Biochemist: The target is a short chain dehydrogenase/reductase family oxidoreductase from Succinatimonas: MDKKLAVIVGVGPLLGKHLGLEFASLGFDVVLIARNEVSLKRFKQEFDERKYNAYIYTADCSDFLSLDKTFDLIVKEHGIPNVFIYNTGITTADPQHLTSTDLERHFRVDTAAAYHLSAKLINDPRFKAIHGTLLFTGGGLATAPSAQYLPLSMDKAALRAMAYALNESLKKDGIYVGTVTVCDVIGKNSYYAPENIARDFYKLYETRSQVEIVH

The starting minibinder is: VTDEEEAEMDLLAEEVAKEVNKAYDEGKMTPEKRKASDPAMEFLTNGDGEYSPEQKALLKKALELLR

Co-folded model of the target and the binder:
Amino acid sequence: MDKKLAVIVGVGPLLGKHLGLEFASLGFDVVLIARNEVSLKRFKQEFDERKYNAYIYTADCSDFLSLDKTFDLIVKEHGIPNVFIYNTGITTADPQHLTSTDLERHFRVDTAAAYHLSAKLINDPRFKAIHGTLLFTGGGLATAPSAQYLPLSMDKAALRAMAYALNESLKKDGIYVGTVTVCDVIGKNSYYAPENIARDFYKLYETRSQVEIVH
Amino acid sequence: VTDEEEAEMDLLAEEVAKEVNKAYDEGKMTPEKRKASDPAMEFLTNGDGEYSPEQKALLKKALELLR
Repeated sequence: MDKKLAVIVGVGPLLGKHLGLEFASLGFDVVLIARNEVSLKRFKQEFDERKYNAYIYTADCSDFLSLDKTFDLIVKEHGIPNVFIYNTGITTADPQHLTSTDLERHFRVDTAAAYHLSAKLINDPRFKAIHGTLLFTGGGLATAPSAQYLPLSMDKAALRAMAYALNESLKKDGIYVGTVTVCDVIGKNSYYAPENIARDFYKLYETRSQVEIVH
Repeated sequence: VTDEEEAEMDLLAEEVAKEVNKAYDEGKMTPEKRKASDPAMEFLTNGDGEYSPEQKALLKKALELLR
């Protein structure tokens, strides 16, 4: 195995891009997945300028059929990832009239898609054979919920619970699961700079011991 | 918003985050600057989240105050 592969779902300009940059700087090929092709092409240029190997794919985490097609293509073209990072969520503030349909829509993106894609890797014997890693971007809303972000608060709590449960159940398979719980706005100051948060994800990948880093 | 508008918002978000970090690192963050930047930074996401129409104005106002 000459080259390690990182697959990152949810690549925006801050944490998602810097997750890609962190792993690429450490010798990984990176696959960047987001909804917006224009943004992805701009991010790709930044990787190319650094001589990093980055590959871009569009997908919508609310559309599991489309997700499956894209993810299966990635695995066919690049192989099984050594690390899979789910970094997507609906982070806009709640509307004045929040509905149960809004909660379902949020949960599909914030949490269910993370499990959906993870299950594809967990059930692939190649992922077990390479001792694969699953990482999830958590948030402080999991333990400090906000009335302004009701579904996101619920879904970050559910995502955290999933990370802990999978960490326990997948130990027998040699699969590591971890989460970074980001407790304030990314980019707020130098402590919450996306570069510094991204280093925590690599620390989890490298050490494979604790289930959670609280940033 | 369109894909092109979201990409423009990405650039604004990166510039605001850069100026916020600079203000903190240089010890020049003020209560007035925080009042402008905190709302803009709250809408920034760690993923490919949705930008609302209001966020563009917030990001631009924050950038003007931070510079």

All structures and binding effects here come from computation rather than measurement.

The first round changes binder Leu12, on helix 1 with no steady target contact, to Ile. Does that raise predicted binding?

Structural biologist: It doesn't; predicted binding is flat. Ile12 also makes no lasting contact, so the target probably has little way to tell these similar side chains apart. The starting design remains the running best.

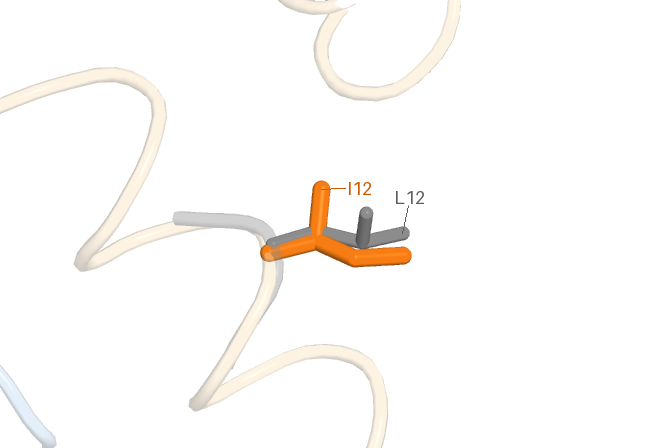
Leu12 to Ile, with the old side chain gray and the new one orange; target residues, blue in other close-ups, are too distant to appear. In every panel, a dashed line is a polar contact in that particular model; the text goes by what most predictions agree on, which may be fewer bonds.

Biochemist: Binder Glu14, on helix 1, lies against target Pro13 and forms salt bridges with Lys17 and Arg42, though the target's Glu46 is also close. With Glu14 to Gln, does binding drop?

Structural biologist: Yes, it is predicted to drop, so Glu14 stays. The variant can't be placed reliably on the target, but losing the attraction to two basic residues plausibly outweighs any relief from Glu46.

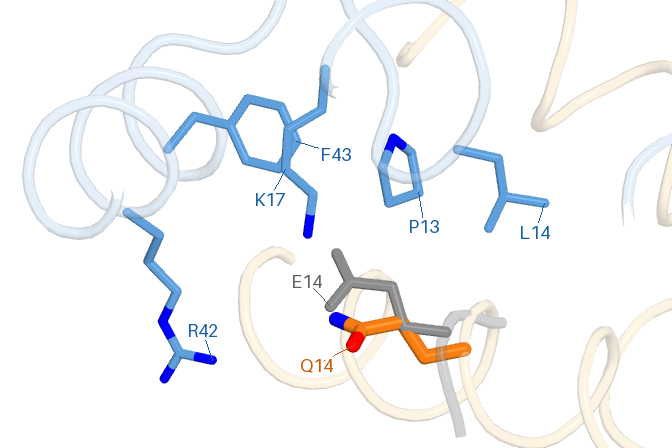
Glu14 to Gln, with target Pro13, Lys17 and Arg42.

Biochemist: Binder Tyr51, in a loop, just grazes target Pro13. Does Tyr51 to Arg strengthen the binder's hold?

Structural biologist: Yes, modelled binding strengthens, and Arg51 joins the running best. It too only grazes Pro13. Elsewhere, binder Glu6 gains a salt bridge to target Arg35 and Gly49 a backbone hydrogen bond to it, while binder Asp48 loses its bridge. The effect may be indirect, as these mixed changes offer no clear explanation.

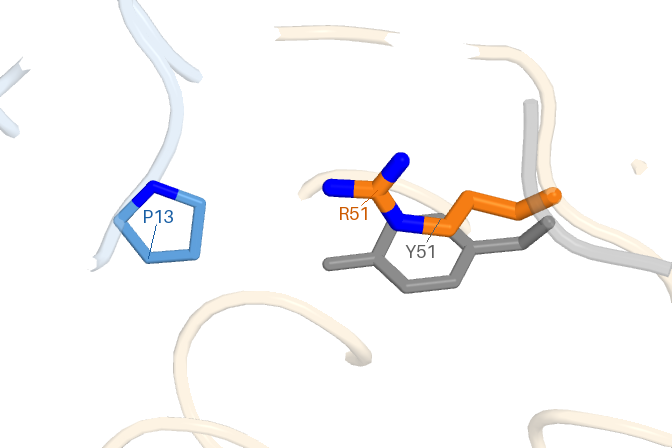
Tyr51 to Arg, with target Pro13.

Biochemist: On helix 2, binder Thr45 rests against target Val185 and Ile186. Does Thr45 to Ile raise binding?

Structural biologist: It doesn't; computed binding is about level, and Thr45 stays. Ile45 only brushes target Thr91 and Ile186, so its extra hydrophobic surface seems to go unused.

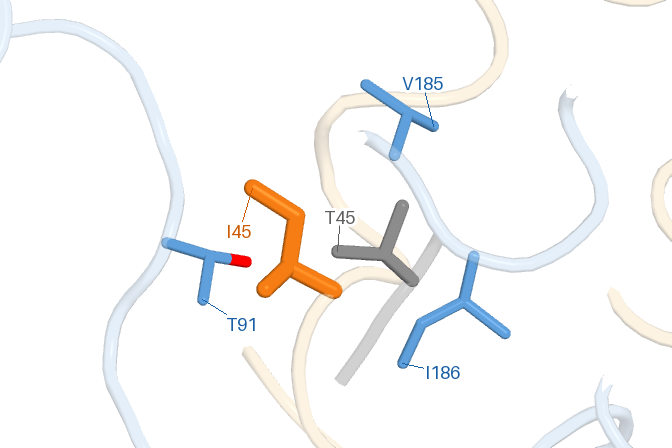
Thr45 to Ile, with target Thr91, Val185 and Ile186.

Biochemist: Binder Glu6, on helix 1, has that salt bridge to target Arg35 and a hydrogen bond to Asn36. Judge Glu6 to Phe: does binding drop?

Structural biologist: No, it holds steady in the prediction. The ring lies against the same two residues, and that packing may offset the lost polar bonds. The running best keeps Glu6.

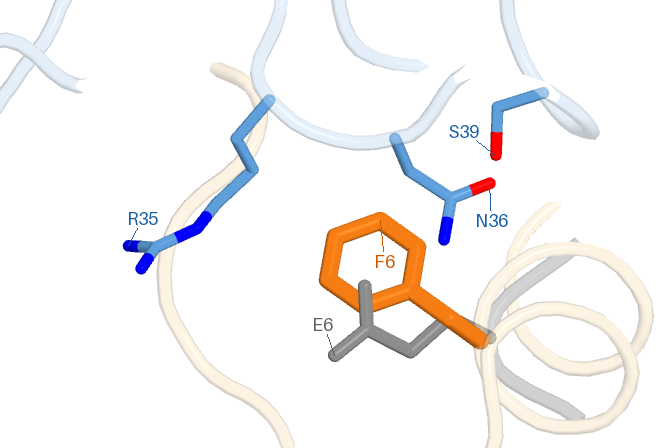
Glu6 to Phe, with target Arg35, Asn36 and Ser39.

Biochemist: Next door, binder Ala7 sits against target Val38. Does Ala7 to Tyr tighten the hold?

Structural biologist: No, predicted binding gets far weaker, so Ala7 stays. Tyr7 reaches target Ser39 and Arg42 as well as Val38, but touching more needn't mean fitting better. The ring probably crowds a spot where a methyl group lets the two helices sit close.

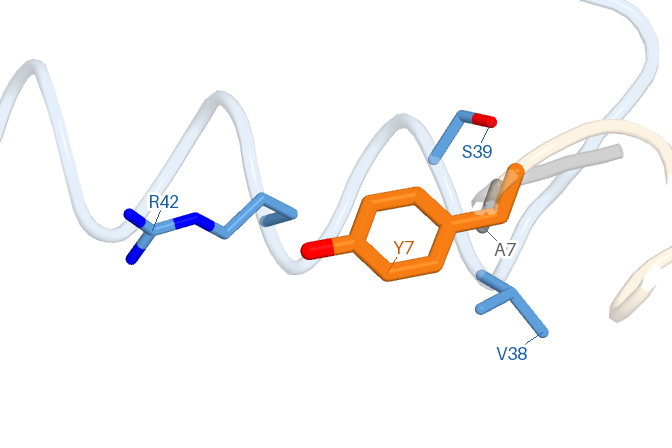
Ala7 to Tyr, with target Val38, Ser39 and Arg42.

Biochemist: This round pairs Glu4 to Gln on binder helix 1 with Arg51 to Ala in the loop. The old residues lightly touch target Val38 and Pro13, respectively. Does the pair raise binding?

Structural biologist: It doesn't; it lowers predicted binding sharply, and neither mutation is kept. Gln4 still skims Val38, Ala51 has no steady contact, and binder Asp48 loses contacts with target Gly10, Ala34 and Arg35. Arg51 may help position the loop, which would fit its earlier advantage over Tyr, but the two mutations can't be separated here.

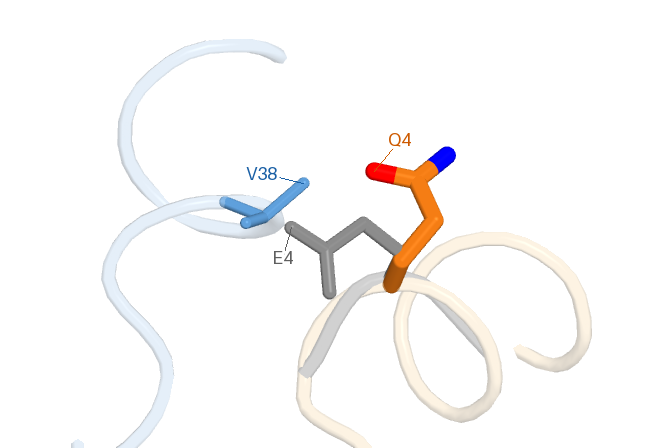
Glu4 to Gln, with target Val38.

Biochemist: On helix 1, binder Asp3 meets target Asn36 through packing and a backbone hydrogen bond, while binder Leu11 leans on target Arg42. With Asp3 to Glu and Leu11 to Asn together, does binding drop?

Structural biologist: Yes, computed binding drops, and both are left behind. Glu3 preserves the Asn36 contacts, whereas Asn11 hardly reaches Arg42. Lost nonpolar packing along the arginine's side chain is a plausible cause, though neither mutation is tested alone.

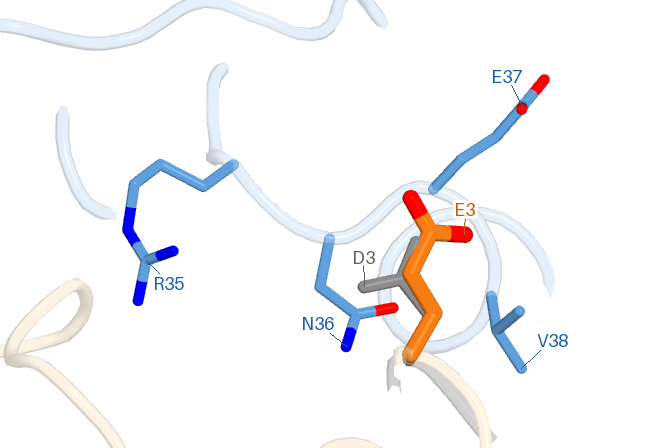
Asp3 to Glu, with target Arg35, Asn36, Glu37 and Val38.

Biochemist: Binder Leu44, on helix 2, makes glancing contact with target Leu14. Does Leu44 to Val strengthen binding?

Structural biologist: No, modelled binding stays roughly where it was, and the running best is unchanged. The shorter Val44 has no steady target contact, but Leu44 probably had little to lose.

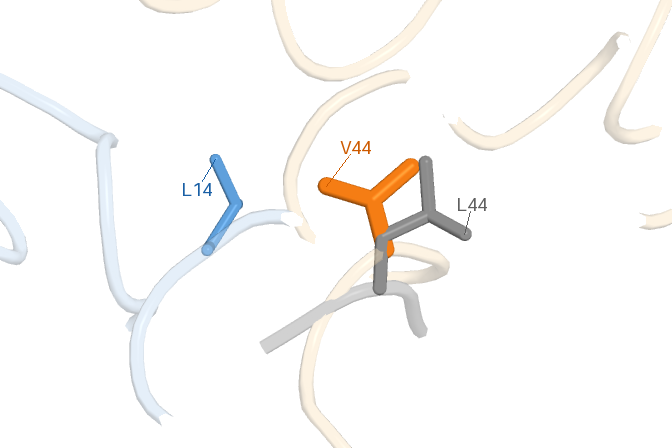
Leu44 to Val, with target Leu14.

Biochemist: Binder Met41, on the same helix, packs against target Leu14. Does Met41 to Leu raise binding?

Structural biologist: It does in the prediction, and Leu41 is carried forward. It settles against target Gly187, while binder Asp48 regains its salt bridge with target Arg35. A compact, less flexible hydrophobic side chain may suit the backbone surface that glycine leaves exposed.

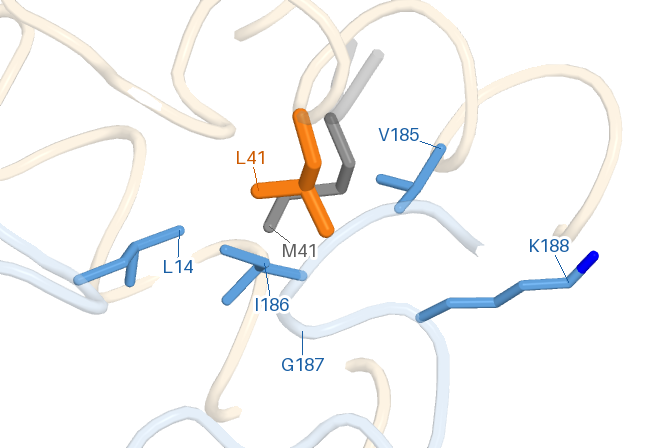
Met41 to Leu, with target Leu14, Val185, Ile186 and Gly187.

Biochemist: With Leu41 in place, binder Thr45 rests on target Ile186. Judge Thr45 to Ile in this setting: does binding drop?

Structural biologist: Yes, this time predicted binding drops, so Thr45 stays. Ile45 only skims target Thr91, Val185 and Ile186, and binder Asp48 loses its bridge again. Ile packs loosely in both settings, and whether that carries a cost seems to depend on the surrounding design.

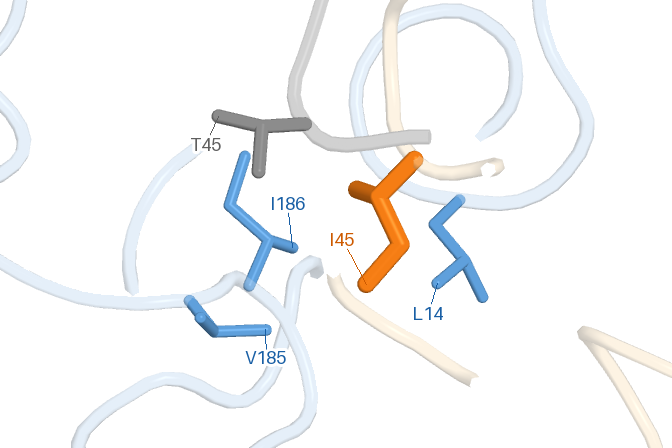
Thr45 to Ile, with target Leu14, Val185 and Ile186.

Biochemist: Binder Leu41 lies on target Gly187. Does Leu41 to Arg strengthen the hold?

Structural biologist: No, computed binding weakens, and Leu41 remains. Arg41 lies along target Val185 and hydrogen-bonds to the backbone of Ile186, but binder Asp48 loses its packing and salt bridge with target Arg35. The new bond may not repay the cost of putting a charge against a largely nonpolar patch.

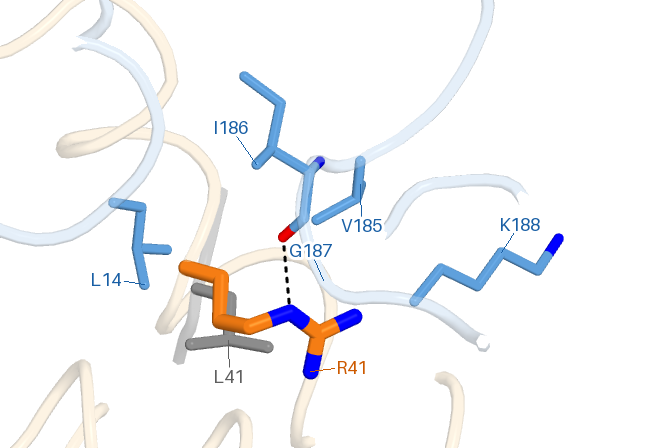
Leu41 to Arg, with target Val185, Ile186, Gly187 and Lys188.

Biochemist: In the running best, binder Leu44 now contacts target Pro13. Does Leu44 to Phe raise binding?

Structural biologist: It does; predicted binding rises, and Phe44 is kept. The ring spans target Pro13 and Leu14, probably covering hydrophobic surface that Leu and Val reach less well. Binder Asn46 also gains packing with target Gly89 and a hydrogen bond to Lys156, although the Asp48 salt bridge is lost.

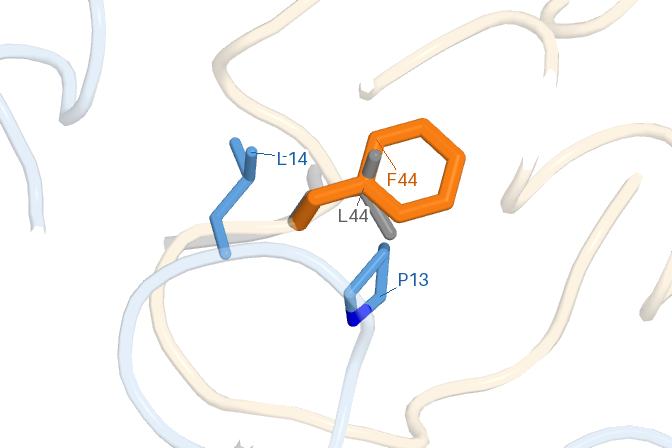
Leu44 to Phe, with target Pro13 and Leu14.

Biochemist: Binder Asn21, on helix 1, brushes target Asn189 and Ser190. Binder Phe43, on helix 2, makes a backbone hydrogen bond to target Thr91 and rests on Thr92. With Asn21 to Ile and Phe43 to Gln, does binding drop?

Structural biologist: No, it is predicted to climb, and both enter the running best. Ile21 nestles against target Gly187, Asn189, Ser190 and Ala193, while Gln43 keeps the contacts Phe had. Binder Val20 also picks up target Lys188, and binder Asp25 hydrogen-bonds to Ser190. A closer fit along that target loop is a plausible reason, but the gain belongs to the pair.

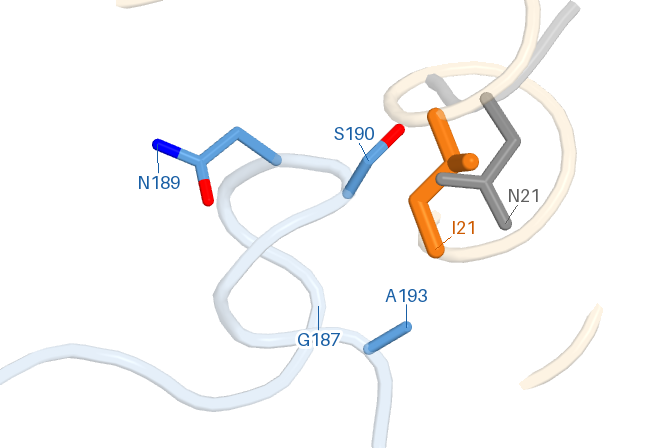
Asn21 to Ile, with target Gly187, Asn189, Ser190 and Ala193.

Biochemist: Binder Asp38, on helix 2, forms a salt bridge with target Lys188. Does Asp38 to Tyr strengthen binding?

Structural biologist: No, modelled binding gets much weaker, so Asp38 stays. The variant's placement is too uncertain to give new contacts. Replacing the lysine's charged partner with a bulky neutral ring is the likely problem.

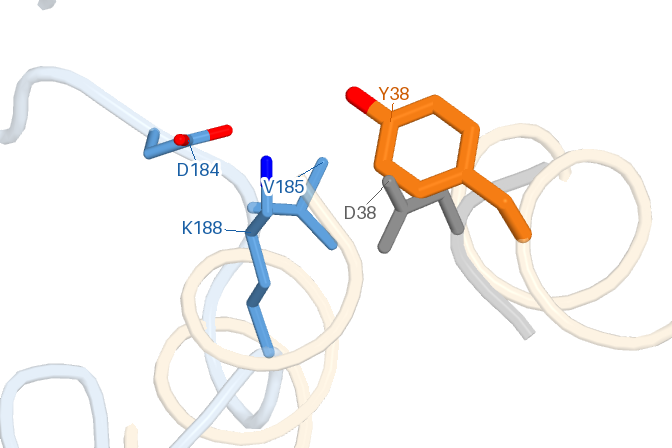
Asp38 to Tyr, laid onto the earlier design's pose, with target Asp184, Val185 and Lys188.

Biochemist: Which design comes out best overall?

Structural biologist: The one carrying Tyr51 to Arg, Met41 to Leu, Leu44 to Phe, Asn21 to Ile and Phe43 to Gln. It is predicted to bind far better than the start, with a confidently modelled interface: VTDEEEAEMDLLAEEVAKEVIKAYDEGKMTPEKRKASDPALEQFTNGDGERSPEQKALLKKALELLR

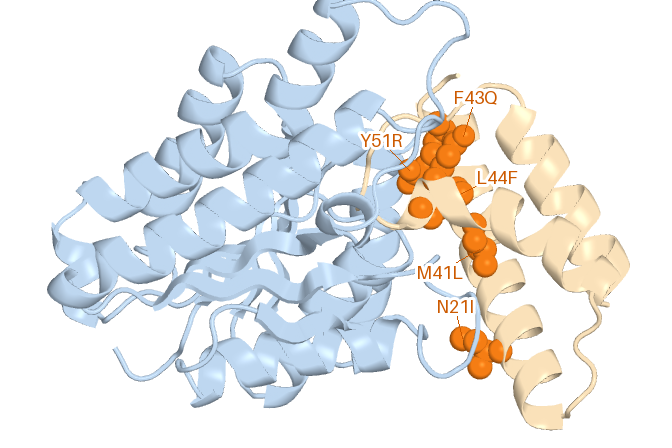
The whole final complex, with the target pale blue, the binder pale orange and side chains that differ from the start as orange spheres.

Biochemist: So what does this target want from a binder?

Structural biologist: The predictions favor hydrophobic side chains sized to their sites: binder Phe44 over target Pro13 and Leu14, Leu41 against target Val185 and Gly187, and a small Ala7 beside target Val38. Ile21, against the target loop around Asn189, is favored together with Gln43. Acidic residues are favored at binder positions 14 and 38, facing target Lys17 and Lys188, whereas position 6 tolerates a ring in place of its acid.

The binder loop from Asn46 to Glu50 supplies hydrogen bonds to target Arg35, Asn87, Thr88 and Lys156 and a salt bridge to Arg105, though no mutation tests it directly. Binder Arg51 is worth keeping despite its scant contact, as is Thr45, and probably Leu11 against target Arg42. The predictions argue against a bulky ring at binder position 7, a positive charge at 41, Ile at 45, and giving up the negative charge at 14 or 38.